Substitutions in a nanobody directed at arsenate reductase

The nanobody covers a mostly helical surface of arsenate reductase from a Porticoccaceae bacterium, where leucines, isoleucines and a tyrosine lie among polar and charged side chains.

Target sequence: MDYIYGIKTCDKVKKAVSWLQNNGVEYQYVDLRSKTFDNSKVDDWLRQVGSEQLLNKKSRTWRNLDESITSNIQDSHILSLLVEYPTLIKRPILESSDKLIIDFDEEKYLTFYTKKR

Starting nanobody: QVQLVESGGGLVQAGGTLKLSCAASGSTSSIFVMAWYRQAPGKQRELVASIFSNGYTFYADSVKGRFTISKDNAENTLYLRMNSLKPEDTAVYYCKAITQVGDISDVYWGQGTQVTVSS

A model of the two together, with the target as the first chain:
């Protein structure tokens, strides 16, 4: 069972879901804002890929911060912010076994599922 | 909507202490970050200190060790305690709030309070 995490209104999340459906992948959609979303996942992701890959730095929220803050904030300070404000997380996140693909990239999805046998 | 009202500015001698306040009203539960900025004559507005909803604080190098930012969540009031003031700290000090409601983030500013440090 593969999982796709995101927010339903995000265009890239919609594109990723359509790609999975068109390619016959069995998946479960998980909304990052859901009360049933396991927030320990965010810690696991942050440890696995780091804040540079996980942070949605193009979000208006991130852009409203002073650059001196964003240049100096550490991963240990970021975890609780991502849990409290999931719009700061890049989306979609594709999780298959222990592998993560951050953001939707059709070529990365194709390569991954071709190798999965 | 958030409204911000600063107070506590004034004239103080070099080496002195001053405490600024910023009272927040309105949709204060949506505040993600509060901050103090300052603008000296002929200079760009610059960040002084910030405090996040999770308690993380950041200070500009020029004020580290002298200034302390804090927030009273019960009264929705942001503070800046300024010790060891220098003439270079003379500026209009502004309170800023950044809100987050779902995907929407907005920025609010106070009107400013003048701090003048005499030698």
């Amino acid at each position: 069972m593969d999982y796709i995490y995101g927010i339903k209104t995000c265009d890239k999340v919609k594109k990723a879901v359509s790609w999975l459906q068109n390619n016959g992948v069995e998946y479960q959609y998980v909304d990052l804002r859901s009360k049933t979303f396991d927030n320990s996942k965010v810690d696991d992701w942050l440890r696995q890929v780091g804040s540079e890959q996980l942070l949605n730095k193009k979000s208006r929220t991130w852009r409203n911060l002073d650059e001196s803050i964003t240049s100096n904030i550490q991963d240990s300070h970021i975890l609780s912010l991502l849990v409290e404000y999931p719009t700061l997380i890049k989306r979609p996140i594709l999780e298959s076994s222990d592998k993560l693909i951050i953001d939707f990239d059709e070529e990365k999805y194709l390569t991954f599922y071709t190798k999965k046998r | 909507q958030v409204q911000l009202v600063e107070s506590g500015g004034g004239l103080v001698q070099a080496g002195g202490t001053l405490k600024l306040s910023c009272a927040a009203s309105g949709s204060t539960s949506s505040i993600f970050v509060m901050a103090w900025y300052r603008q000296a004559p002929g200079k760009q507005r610059e960040l002084v200190a910030s405090i996040f909803s999770n308690g993380y604080t950041f200070y500009a190098d020029s004020v580290k060790g002298r200034f302390t930012i804090s927030k009273d969540n019960a009264e929705n009031t942001l503070y800046l305690r300024m010790n060891s003031l220098k003439p270079e700290d003379t500026a209009v000090y502004y309170c800023k709030a950044i809100t987050q409601v779902g995907d929407i983030s907005d920025v609010y500013w106070g009107q400013g309070t003048q701090v003048t440090v005499s030698s």

Every structure and outcome here comes from computational prediction, with nothing measured in a laboratory. Numbering is sequential along each chain and follows no antibody scheme. Substitutions are always in the binder, and each trial modifies the incumbent, the best design so far.

1. F52L and S105Y alter a CDR2 ring resting on target L65, I69 and L81 and a CDR3 serine touching target R60, T61 and N64. Predicted affinity falls sharply. No reliable complex emerges, so neither substitution can be singled out.

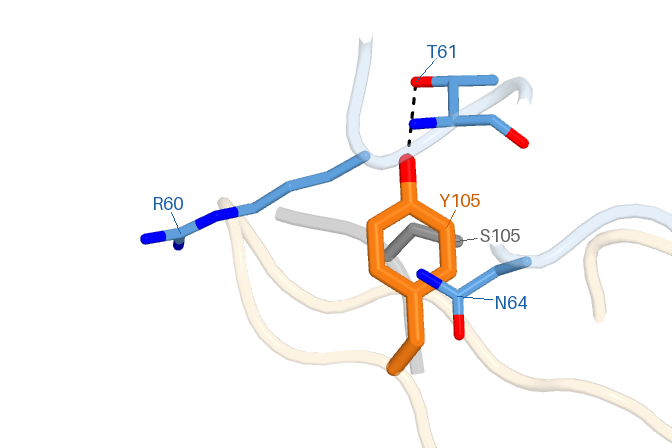
S105Y beside target R60, T61 and N64, with the old side chain gray, the new one orange and target residues blue. Here and below, any dashes link polar atoms that lie close in one sampled model; the description keeps to bonds found in a majority of the models.

2. F58I replaces a CDR2 ring lying against target S68, I69 and N72. It leaves a stronger predicted binder, which becomes the incumbent. Isoleucine trades target S68 for I73, while binder L47 picks up S68. A compact branched chain may fit this patch better.

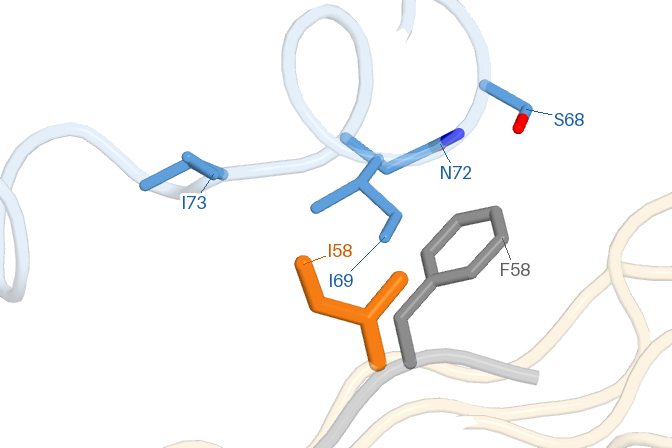
F58I with target S68, I69, N72 and I73.

3. S50Q lengthens a CDR2 serine that touches target I69. The variant's computed affinity decreases. Glutamine keeps that contact, but binder F32 loses target L65 and binder Y56 loses target I73, suggesting that the added bulk shifts the interface.

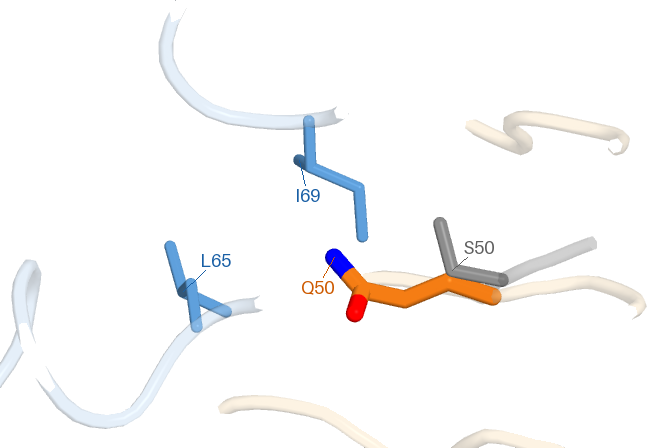
S50Q with target L65 and I69.

4. F52P removes the ring now spanning target L65, I69, I73 and L81. Under this substitution, modelled affinity drops steeply. Proline makes no lasting contact, and binder Y56 and I58 also lose target I73. The ring probably anchors CDR2, although proline may also distort the backbone.

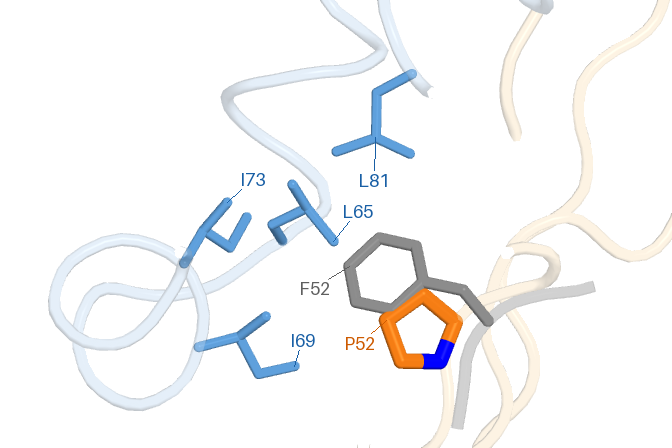
F52P with target L65, I69, I73 and L81.

5. I31M and V33L in CDR1 accompany Q100D in CDR3. Binder I31 has no stable partner, V33 touches target L65, and Q100 contacts target T61 and Y85. The combination yields a stronger predicted binder and is carried forward. M31 grazes target Y85, L33 moves to target I69, and D100 adds a hydrogen bond to target T87. Both packing and polar bonding could contribute.

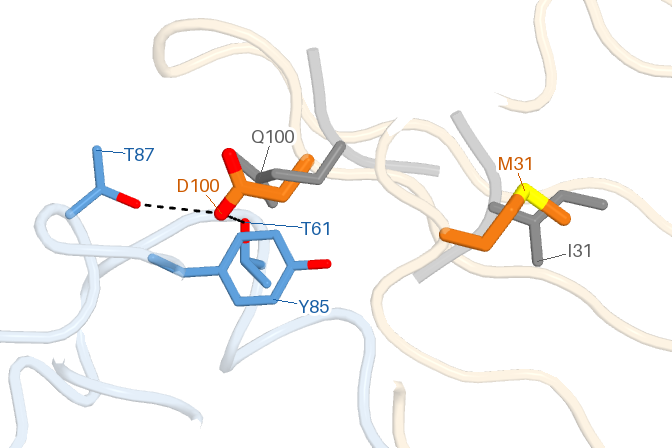
Q100D and I31M with target T61, Y85 and T87.

6. F32M, I98H and D100H come together. Binder F32 nestles among target T61, L65, L81, Y85 and L88, I98 meets target N64 and L65, and D100 bonds to target T61 and T87. The variant's expected affinity declines. Both histidines preserve their positions' contacts, whereas M32 loses all three leucines, a plausible but unisolated cause.

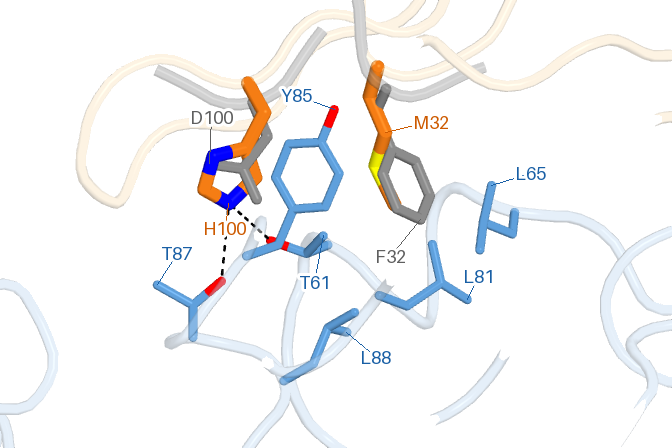
F32M and D100H with target T61, L65, L81, Y85, T87 and L88.

7. N54D charges a CDR2 residue that hydrogen-bonds to target S80 and the H77 backbone and touches L81. Predicted affinity holds steady, and the incumbent stays. Aspartate bonds to target H77 and S80 but sits near E84, whose like charge may cancel any benefit.

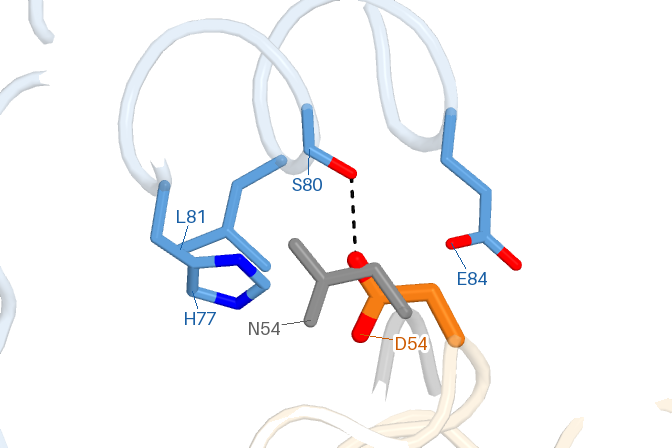
N54D with target H77, S80, L81 and E84.

8. F52Y adds a hydroxyl to the ring on the target's hydrophobic patch, while D100M removes the carboxylate bonded to target T61 and T87. The pair leaves a far weaker predicted binder. Its placement is too uncertain for contacts to explain the loss.

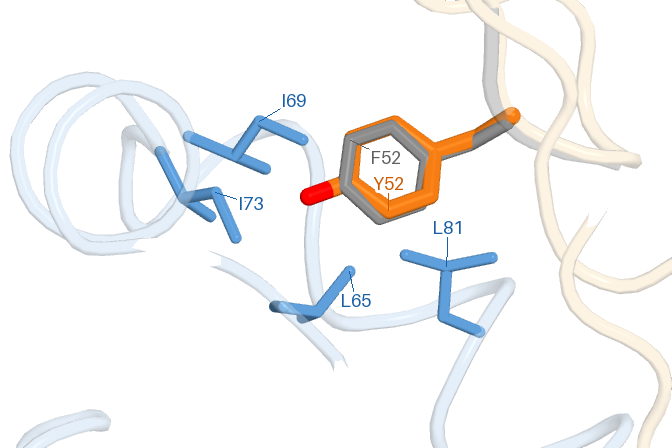
F52Y with target L65, I69, I73 and L81.

9. S105V replaces a serine that lies against target R60 and T61 and hydrogen-bonds to N64. The variant's modelled affinity decreases. Valine's backbone bonds to target R60, but the N64 bond disappears, suggesting that a small hydroxyl suits this polar spot.

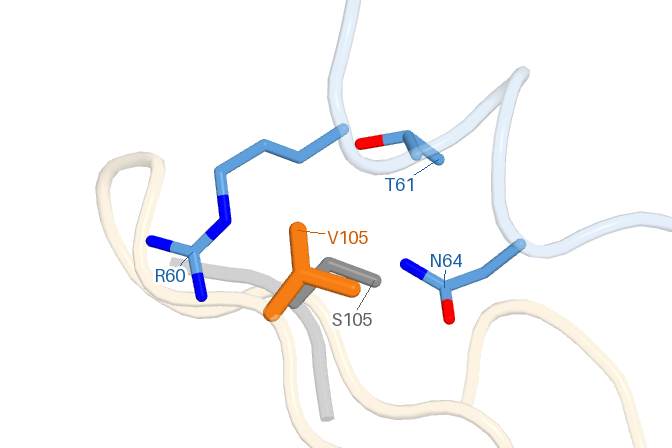
S105V with target R60, T61 and N64.

10. I98M changes the CDR3 residue covering target N64 and L65. Under it, computed affinity goes down markedly. Methionine retains both partners, so its own contacts do not explain the drop. Binder S50, F52 and N54 each lose a contact, hinting that the longer, unbranched chain unsettles CDR2.

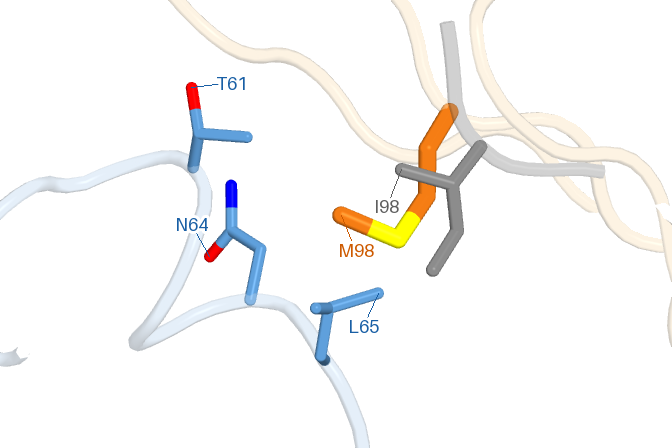
I98M with target T61, N64 and L65.

11. I58N, S105T and V107E alter an isoleucine on target I69 and N72, the serine bonded to target N64, and a valine touching that same asparagine. They leave a weaker predicted binder. N58 bonds to target N72 but leaves I69, T105 bonds to target T61 instead of N64, and E107 finds no regular partner. Lost nonpolar packing may outweigh the new bonds.

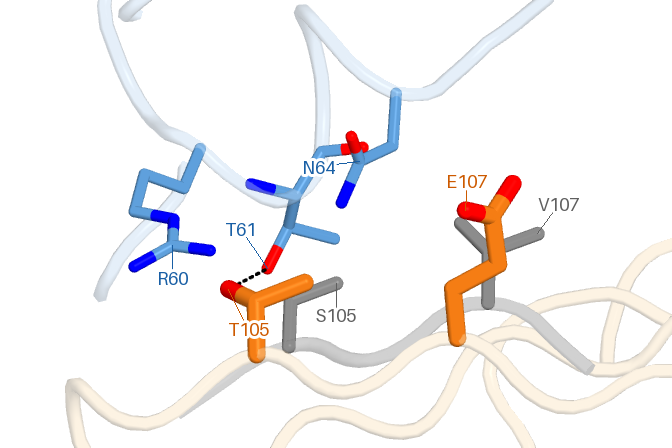
S105T and V107E with target R60, T61 and N64.

12. N54L and S105G remove an amide bonded to target H77 and S80 and a hydroxyl bonded to target N64. The variant's expected affinity is reduced. Leucine lies along target S80, L81, E84 and Y85, while glycine bonds to N64 through its backbone but gives up R60 and T61. Either the missing polar bonds or the lost packing could be responsible.

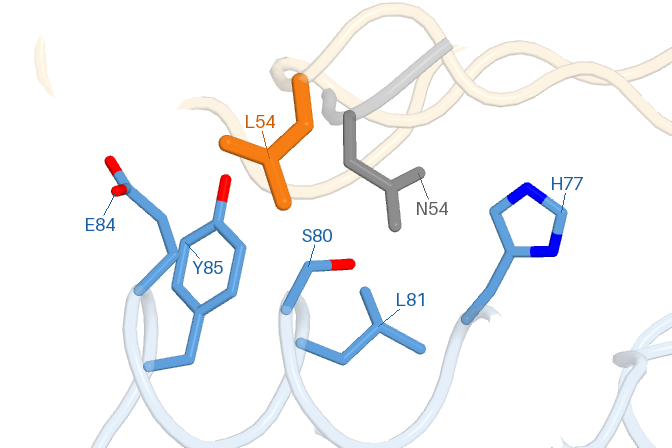
N54L with target H77, S80, L81, E84 and Y85.

13. S30Q, F32L and F52L change a serine that grazes target Y85 and both rings contacting target L65 and L81. Predicted affinity falls heavily. Q30 remains peripheral, binder L32 loses target T61, L81 and L88, and binder L52 loses target L65 and I69. Leucines seem too small to fill these spaces.

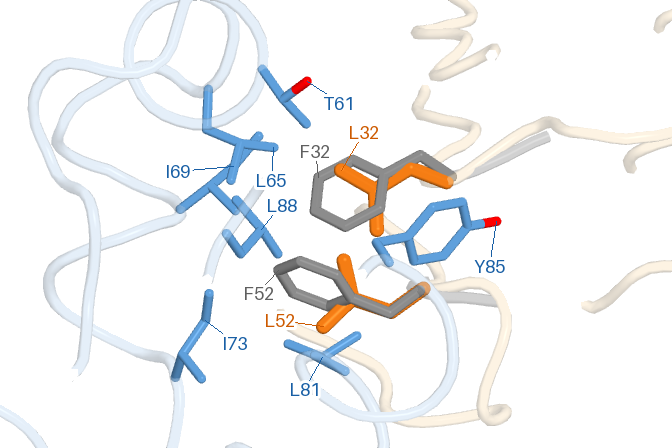
F32L and F52L with target T61, L65, I69, I73, L81, Y85 and L88.

14. L33Y and S50Y enlarge two residues touching target I69, while D100N neutralizes the partner of target T61 and T87. The result is a much weaker binder in the prediction. No dependable arrangement is found, so crowding by the two tyrosines is only a conjecture.

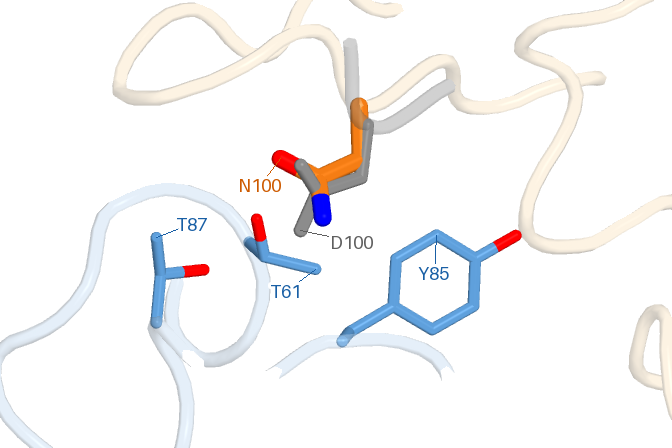
D100N with target T61, Y85 and T87.

15. N54D, at the amide bonded to target H77 and S80, is paired with G102D, at a CDR3 glycine that brushes target R33. The variant's computed affinity increases, and it becomes the incumbent. D54 bonds to target H77, and D102 forms a salt bridge with target R33. Because N54D alone is neutral, the gain probably comes from this charge pair.

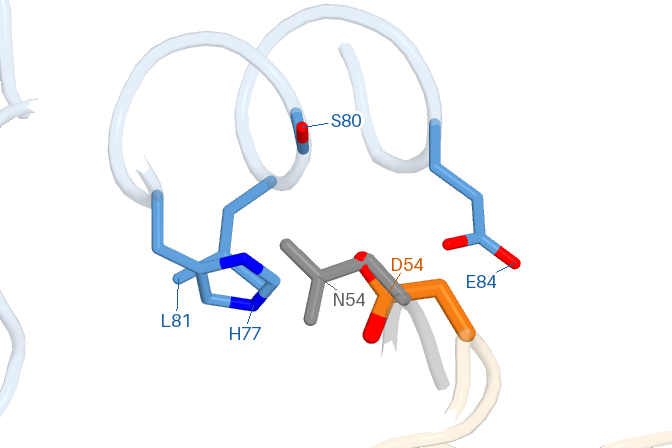
N54D with target H77, S80, L81 and E84.

16. D54N reverts the residue bonded to target H77, and D103E extends a CDR3 aspartate that touches target S59 and T87 and bonds to the R60 and T61 backbone. Under these substitutions, modelled affinity goes down. N54 regains target S80, while E103 abandons the backbone bonds for a salt bridge with target R33. Given trial 7, the glutamate is the likelier cause.

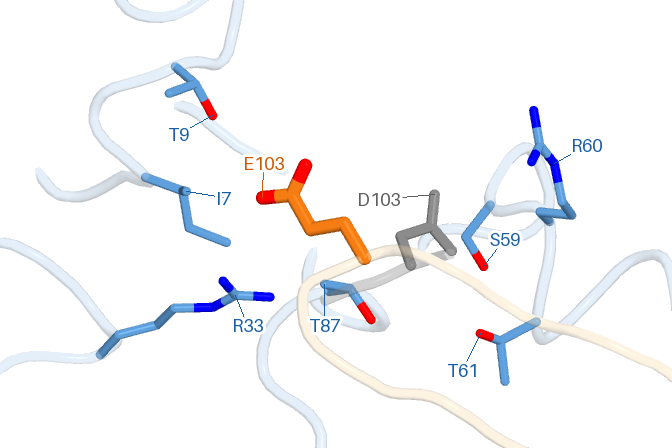
D103E with target R33, S59, R60, T61 and T87.

17. F32L and S50L replace the ring among target T61, L65, L81, Y85 and L88 and the serine beside target I69. They leave a far weaker predicted binder. L32 keeps only target Y85. L50 touches target I69, but binder L47 and F52 lose it. Underfilling at one site and crowding at the other may outweigh new salt bridges to target D66 and R60.

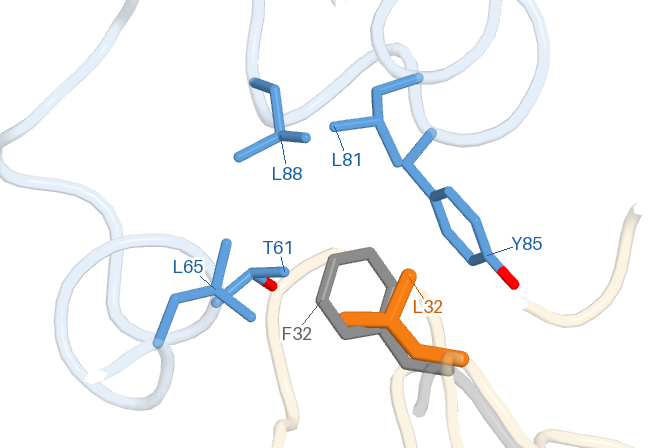
F32L with target T61, L65, L81, Y85 and L88.

The best design is that of trial 15, which carries I31M, V33L, N54D, F58I, Q100D and G102D. It is predicted to bind far better than the starting nanobody, with a confidently modelled interface.

Final sequence: QVQLVESGGGLVQAGGTLKLSCAASGSTSSMFLMAWYRQAPGKQRELVASIFSDGYTIYADSVKGRFTISKDNAENTLYLRMNSLKPEDTAVYYCKAITDVDDISDVYWGQGTQVTVSS

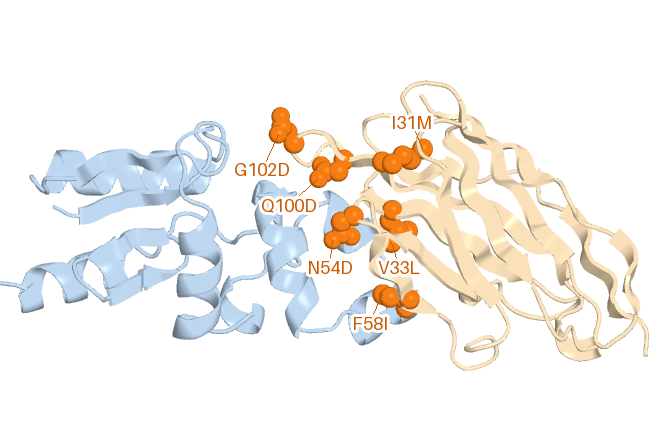
The final complex, with the target pale blue, the binder pale orange and side chains that differ from the start as orange spheres.

The predictions favor phenylalanines at binder positions 32 and 52, together covering target L65, I69, I73, L81, Y85 and L88. Every trial replacing either ring fares worse, though only F52P is tested alone. Around them, the binder does best with branched isoleucines at 58 and 98 and a small serine at 50.

At the polar rim, the predictions favor short side chains on the binder: D100 toward target T61, D102 against target R33, D103 on the backbone of target R60 and T61, and S105 bonded to target N64. Binder position 54 accepts asparagine or aspartate. The changes to avoid are bulk at 50, methionine at 98, loss of either central ring, and probably nonpolar replacements for the rim's hydrogen-bonding groups.